Mutating a Minibinder Against UPF0298 Protein GK1096

The target was UPF0298 protein GK1096 from Geobacillus kaustophilus: MFPKRQGIIVWLHSLKYGKQLRKFGNIHYISKRLKYAVLYCDMEQVDHVMKKLASLPFVKRVEPSYRPFLKLEFESKGEKEKDSPYPLG

The starting design was a helical minibinder of 63 residues: GGEEIDAAVSILFRLAGGDEKRLRRILENVDVEFLSPEMVESMSEEAAENLIDRLEEEVERLQ

Predicted starting complex, target first:
Amino acid sequence: MFPKRQGIIVWLHSLKYGKQLRKFGNIHYISKRLKYAVLYCDMEQVDHVMKKLASLPFVKRVEPSYRPFLKLEFESKGEKEKDSPYPLG
Amino acid sequence: GGEEIDAAVSILFRLAGGDEKRLRRILENVDVEFLSPEMVESMSEEAAENLIDRLEEEVERLQ
Repeated sequence: MFPKRQGIIVWLHSLKYGKQLRKFGNIHYISKRLKYAVLYCDMEQVDHVMKKLASLPFVKRVEPSYRPFLKLEFESKGEKEKDSPYPLG
Repeated sequence: GGEEIDAAVSILFRLAGGDEKRLRRILENVDVEFLSPEMVESMSEEAAENLIDRLEEEVERLQ
């Protein structure tokens, strides 16, 4: 089953115009250290939104977030349990 | 909450060449705890900020 919303990672040449990204969706996070923004939009709009973002002169690169397709689980340090799996989402 | 952590992990996955085994080793090197959506949603704000700092440091190192 595909997620209904998709994260989009927008790499910026400059942070100066980063808040203008609000026109394209809710900005969940802006990394000042690495100059990228995290947006989420409906899955139906992803291709359209990514194309529009990539056309902006202050945008360096646009990529989808792969997290929904990664099934990564690590136990806490010092705890290794293999005999009692919890339900996974 | 967890969206910034998810994005950083996704960037690391790309930097790992799309190899989940390599990504797992990278995350272990930064002492990443359990990353289920439930665990990420339950993190304190301070813990989440510390985690994103460590993840972004690794992104910067690998770029």

The site spanned the target's strands and their neighboring loops. On binder helix 1, A7 and I11 covered a hydrophobic patch formed by target I9, W11, Y36 and V38, while D6, S10 and F13 followed the stretch from target S65 to L70. Binder helix 4 met target Y29, S31, R33, L34 and Y36. All structures and binding outcomes described here were computed, not measured.

Step 1 introduced E3P/F13R/D31G/F34Y into the binder and gave a large predicted loss. Binder E3 had rested on target H28 and Y40, binder F13 on target Y66 and L70, and binder F34 on target F74, while binder D31 had no regular partner. The variant could not be placed reliably, so there were no new contacts to explain the loss. The starting design was kept.

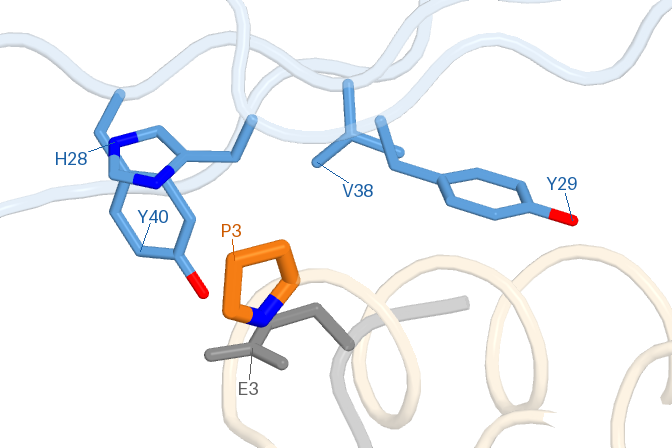
Binder mutation E3P, with the old side chain in gray, the new one in orange, and target H28, Y29, V38 and Y40 in blue. These views use one predicted model apiece and draw its polar contacts as dashes; the text goes by what most predictions agree on, which may be fewer bonds.

Step 2, D6I/F13R/E57S, was favored by the calculation. In helix 1, binder D6 had formed a salt bridge with target R67, whereas isoleucine lay against target R67, P68 and F69, whose hydrocarbon surfaces plausibly suit a nonpolar side chain. Binder R13 only grazed target Y66 and P68, giving up the phenylalanine's packing. In helix 4, binder S57 replaced a packing contact to target R33 with a hydrogen bond. The binder also shifted, and no single mutation could be credited. All three were carried forward in the best design so far.

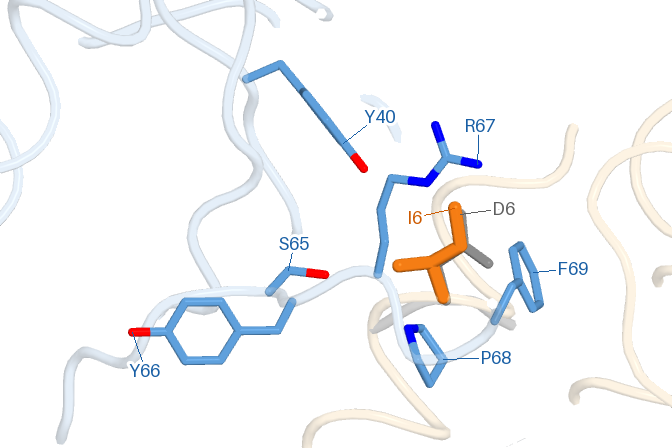
Binder mutation D6I beside target Y40 and S65 through F69.

Step 3 tried I6T/R24Y/F34K/V40K, and a large predicted loss followed. Binder I6 and V40, the latter in helix 3, had both touched target F69, while binder R24 and F34 had little or no contact. No dependable complex emerged, but placing threonine and lysine beside that aromatic ring may have spoiled a nonpolar cluster.

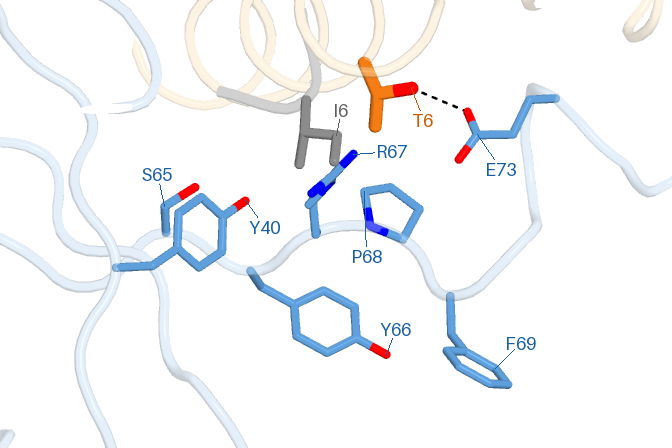
Binder mutation I6T near target R67, P68, F69 and E73.

In step 4, E3I/I11H/R14H/F34V was strongly disfavored, and the binder's position became uncertain. Binder I11 had sat among target I9, W11 and Y36, and binder R14 had made a salt bridge with target E63. Histidine is more polar than isoleucine, shorter than arginine and usually uncharged, so it probably served neither role well. The mutations at binder positions 3 and 34 may also have contributed.

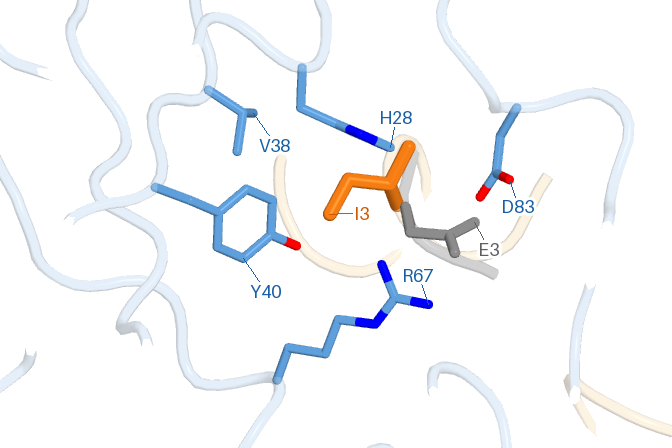
Binder mutation E3I near target H28, V38 and Y40, with the old binder overlaid on the new pose.

Step 5 combined A7E/S10E/R13K/S57E and produced a large predicted loss, with no trustworthy binding arrangement. Binder A7 had fitted against target I9 and V38, and binder S10 had hydrogen-bonded to the backbone of target P64 and Y66. Glutamate would bring bulk and charge into both places, a likely source of strain. Replacing binder S57 also removed the hydroxyl that had engaged target R33, whereas binder R13 had little contact to lose.

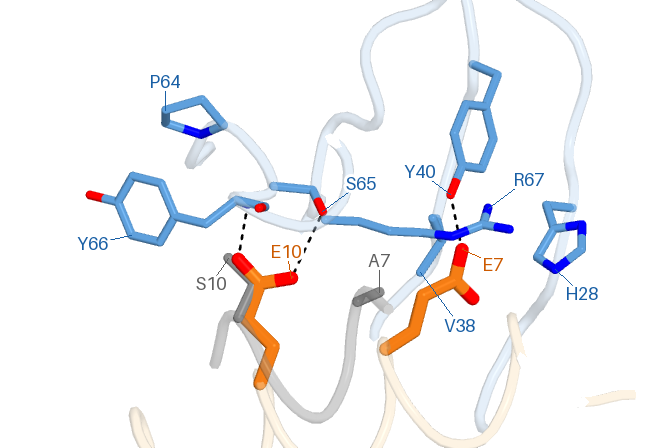
Binder mutations S10E and A7E with target V38, Y40, P64, S65 and Y66.

Step 6 made E4Y/S10F/R14Y/L35I, which the calculation heavily disfavored. Binder E4 had leaned on target Y29, and binder L35 on target F69 and L72. The new contacts could not be established. However, phenylalanine at binder position 10 cannot make serine's side-chain hydrogen bonds, and tyrosine at 14 cannot form the salt bridge to target E63, so either may have been costly.

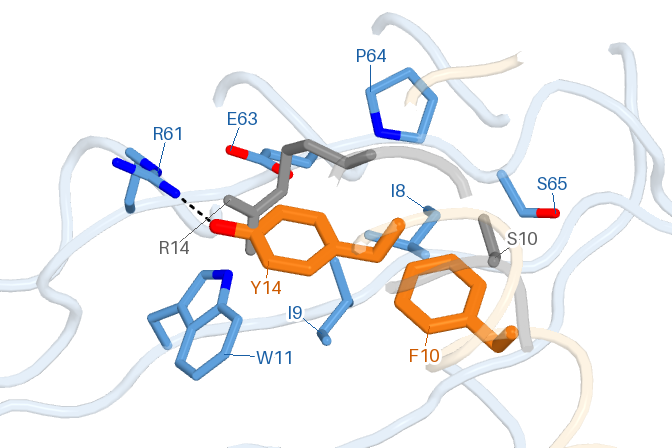
Binder mutations S10F and R14Y with target I9, W11, R61, E63, P64 and S65.

For step 7, R24Y/L35I/P37M/E60I left predicted binding about level. In helix 2, binder Y24 turned a glancing contact into packing and a backbone hydrogen bond with target L72, and binder M37 reached target L70 as well as F69. In exchange, binder I35 lost target L72, and binder I60 touched target R33 and L34 without the former salt bridge to that arginine. These effects may have cancelled, and the step 2 design stayed in place.

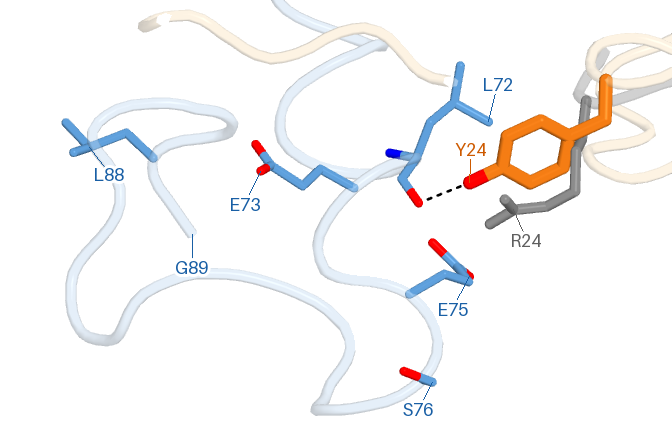
Binder mutation R24Y near target L72, E73, E75 and S76.

Step 8, I6D/E33N/F34Y/P37E, brought a steep predicted loss and no credible complex. Binder I6 and P37 had both lain against target F69, while binder loop residues E33 and F34 lacked stable partners. Two new carboxylates near the ring, with the isoleucine gone, offered a possible explanation, although the four mutations could not be separated.

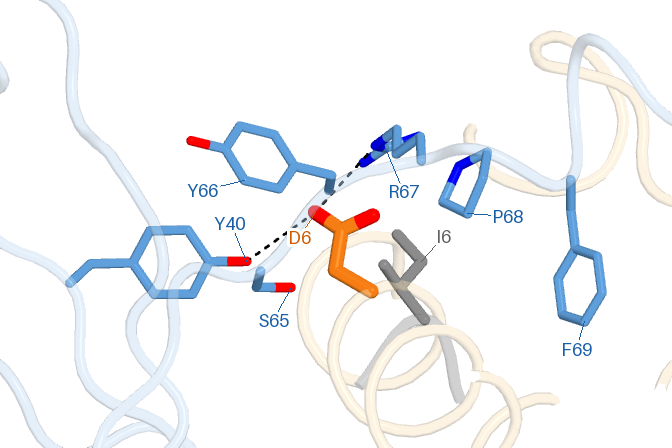
Binder mutation I6D alongside target Y40, R67, P68 and F69.

Step 9 tested E3P/S36N/P37E/I52V and yielded a predicted gain. Binder E37, at the start of helix 3, kept contact with target F69 and added a salt bridge to target R67. Binder P3 rested on target H28 and Y40 as the glutamate had, near the beginning of a helix, where proline is often accommodated. Binder N36, like the serine before it, only brushed the target, and binder V52 met target Y29 more lightly than isoleucine had.

The salt bridge was a plausible contributor, but it was not tested alone. All four mutations entered the best design so far. E3P and P37E had each appeared in a strongly disfavored set, which shows how little a group's outcome can say about one member.

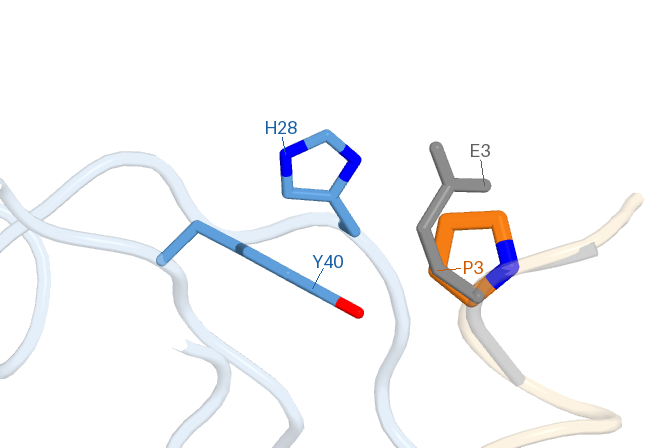
Binder mutation E3P with target H28 and Y40.

Step 10, D19S/V30A/E45D/V59I, was slightly favored. Binder positions 19, 30 and 45 had no persistent target contact before or after. In helix 4, binder I59 lay against target L34 as valine had, and its extra carbon may have improved the fit. The binder also moved, so the contacts did not settle the cause. These four mutations were retained.

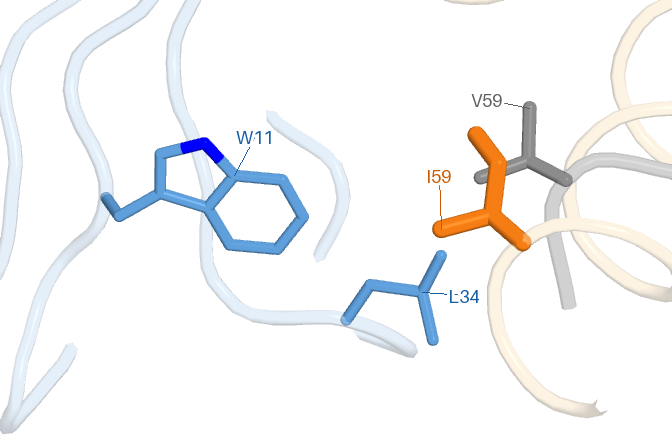
Binder mutation V59I with target W11 and L34.

In step 11, L23Y/F34M/E37L made no appreciable predicted difference. Binder L23 had skimmed target P87; in the shifted complex, tyrosine hydrogen-bonded to the backbone of target F69 and L70 and met target L72. Binder M34 lost the phenylalanine's packing with target L88 and G89. Binder L37 touched target R67 and L70, giving up the salt bridge but also removing a negative charge near target E73. The trades apparently balanced, and none was adopted.

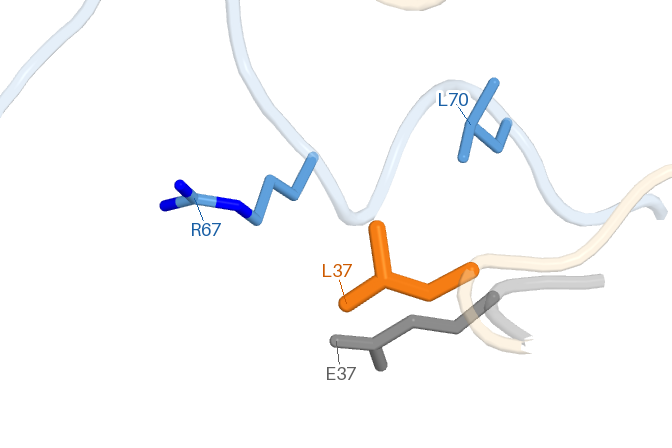
Binder mutation E37L with target R67 and L70, the old binder superimposed on the new pose.

Step 12 restored three starting residues through I6D/E37P/S57E, at a predicted loss. Binder D6 contacted only target P68, where isoleucine had also reached target R67 and F69. Binder P37 lacked the salt bridge to target R67, and binder E57 lost the hydrogen bond to target R33. As the binder shifted, its positions 6, 37 and 40 all left target F69, which may account for part of the decline.

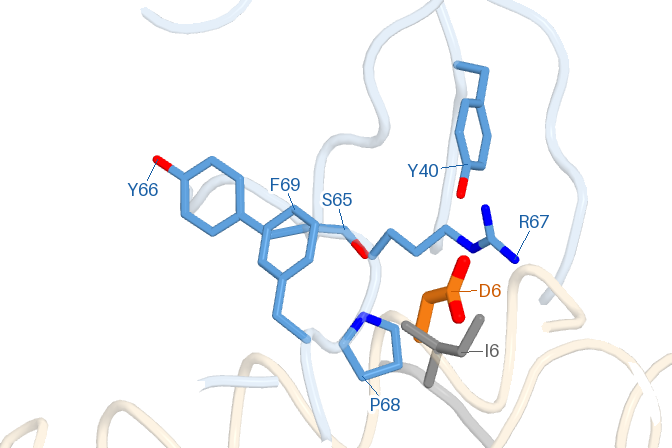
Binder mutation I6D near target Y40 and S65 through F69.

Step 13 applied R13K/S19E/E37P, and the prediction was essentially unchanged. Binder K13 gave up arginine's contact with target Y86, binder position 19 still had no stable partner, and binder P37 made only faint contacts. The repositioned binder lost packing with target F69 but gained some with target L88 and G89. The variant was not kept. It suggested that the salt bridge from binder E37 was dispensable, and that step 12 owed more to I6D, S57E or both.

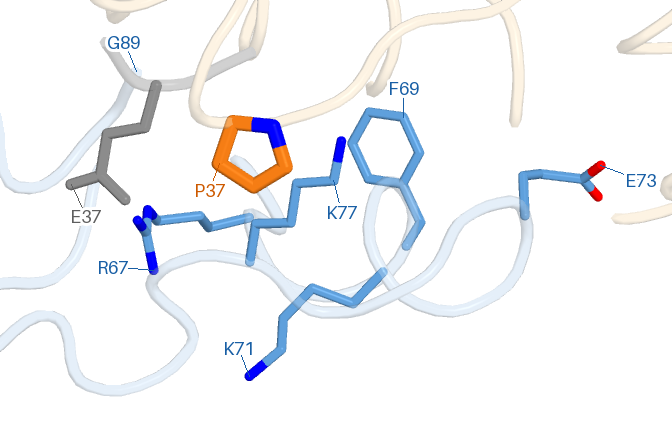
Binder mutation E37P among target R67, F69, K71, E73, K77 and G89.

Step 14, E4L/E20T/F34T, was sharply disfavored, leaving the binder without a reliable placement. Binder E4 had contacted target Y29, binder E20 had hovered near target P85 through P87, and binder F34 had covered target L88 and G89. The smaller threonine at binder position 34 may have sacrificed packing, but the old contacts did not clearly explain so large a loss.

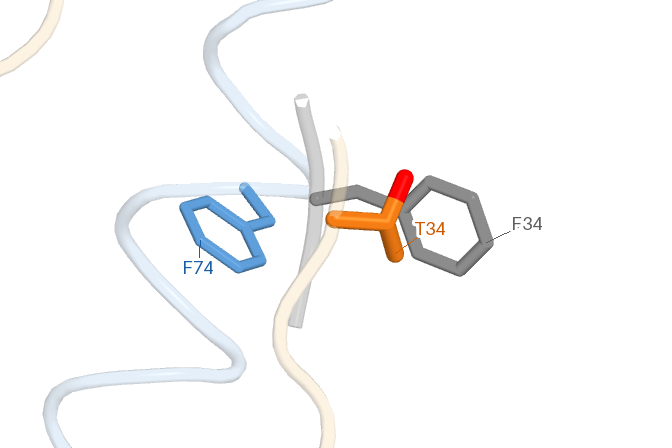
Binder mutation F34T with target F74, the old binder overlaid on the new pose.

The best design overall carried the mutations of steps 2, 9 and 10, with a confidently modelled interface and a large predicted gain over the start: GGPEIIAAVSILRRLAGGSEKRLRRILENADVEFLNEEMVESMSDEAAENLVDRLESEIERLQ

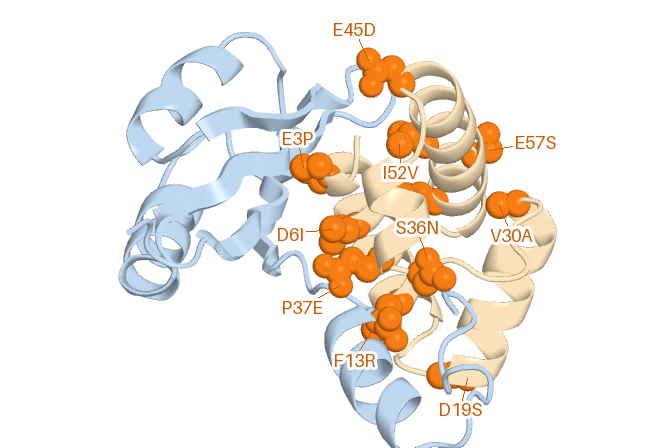
The whole final complex, with the target in pale blue, the binder in pale orange, and side chains that differ from the start as orange spheres.

For this target, the predictions favored an interface carried by binder helices 1 and 4. Helix 1 offered a small A7 and a nonpolar I11 to target I9, W11, Y36 and V38. Binder S10 supplied a compact hydroxyl for the backbone of target P64 and Y66, and binder R14 a positive charge for target E63. Nonpolar binder I6 and V40 met target F69. On helix 4, binder E56 hydrogen-bonded to target Y29, S31 and Y36, although it was never varied. Acidic binder D53 and E60 joined the small, polar S57 around target R33, and aliphatic binder I59 covered target L34.

Binder positions 13 and 37 accepted several kinds of side chain. The calculation disfavored sets that made binder position 6 or 11 polar, put bulk or charge at 7 or 10, or replaced E4 or R14, as well as every set replacing binder F34 except the one with methionine. Because these mutations always came in groups, they mark likely things to avoid rather than separately established effects.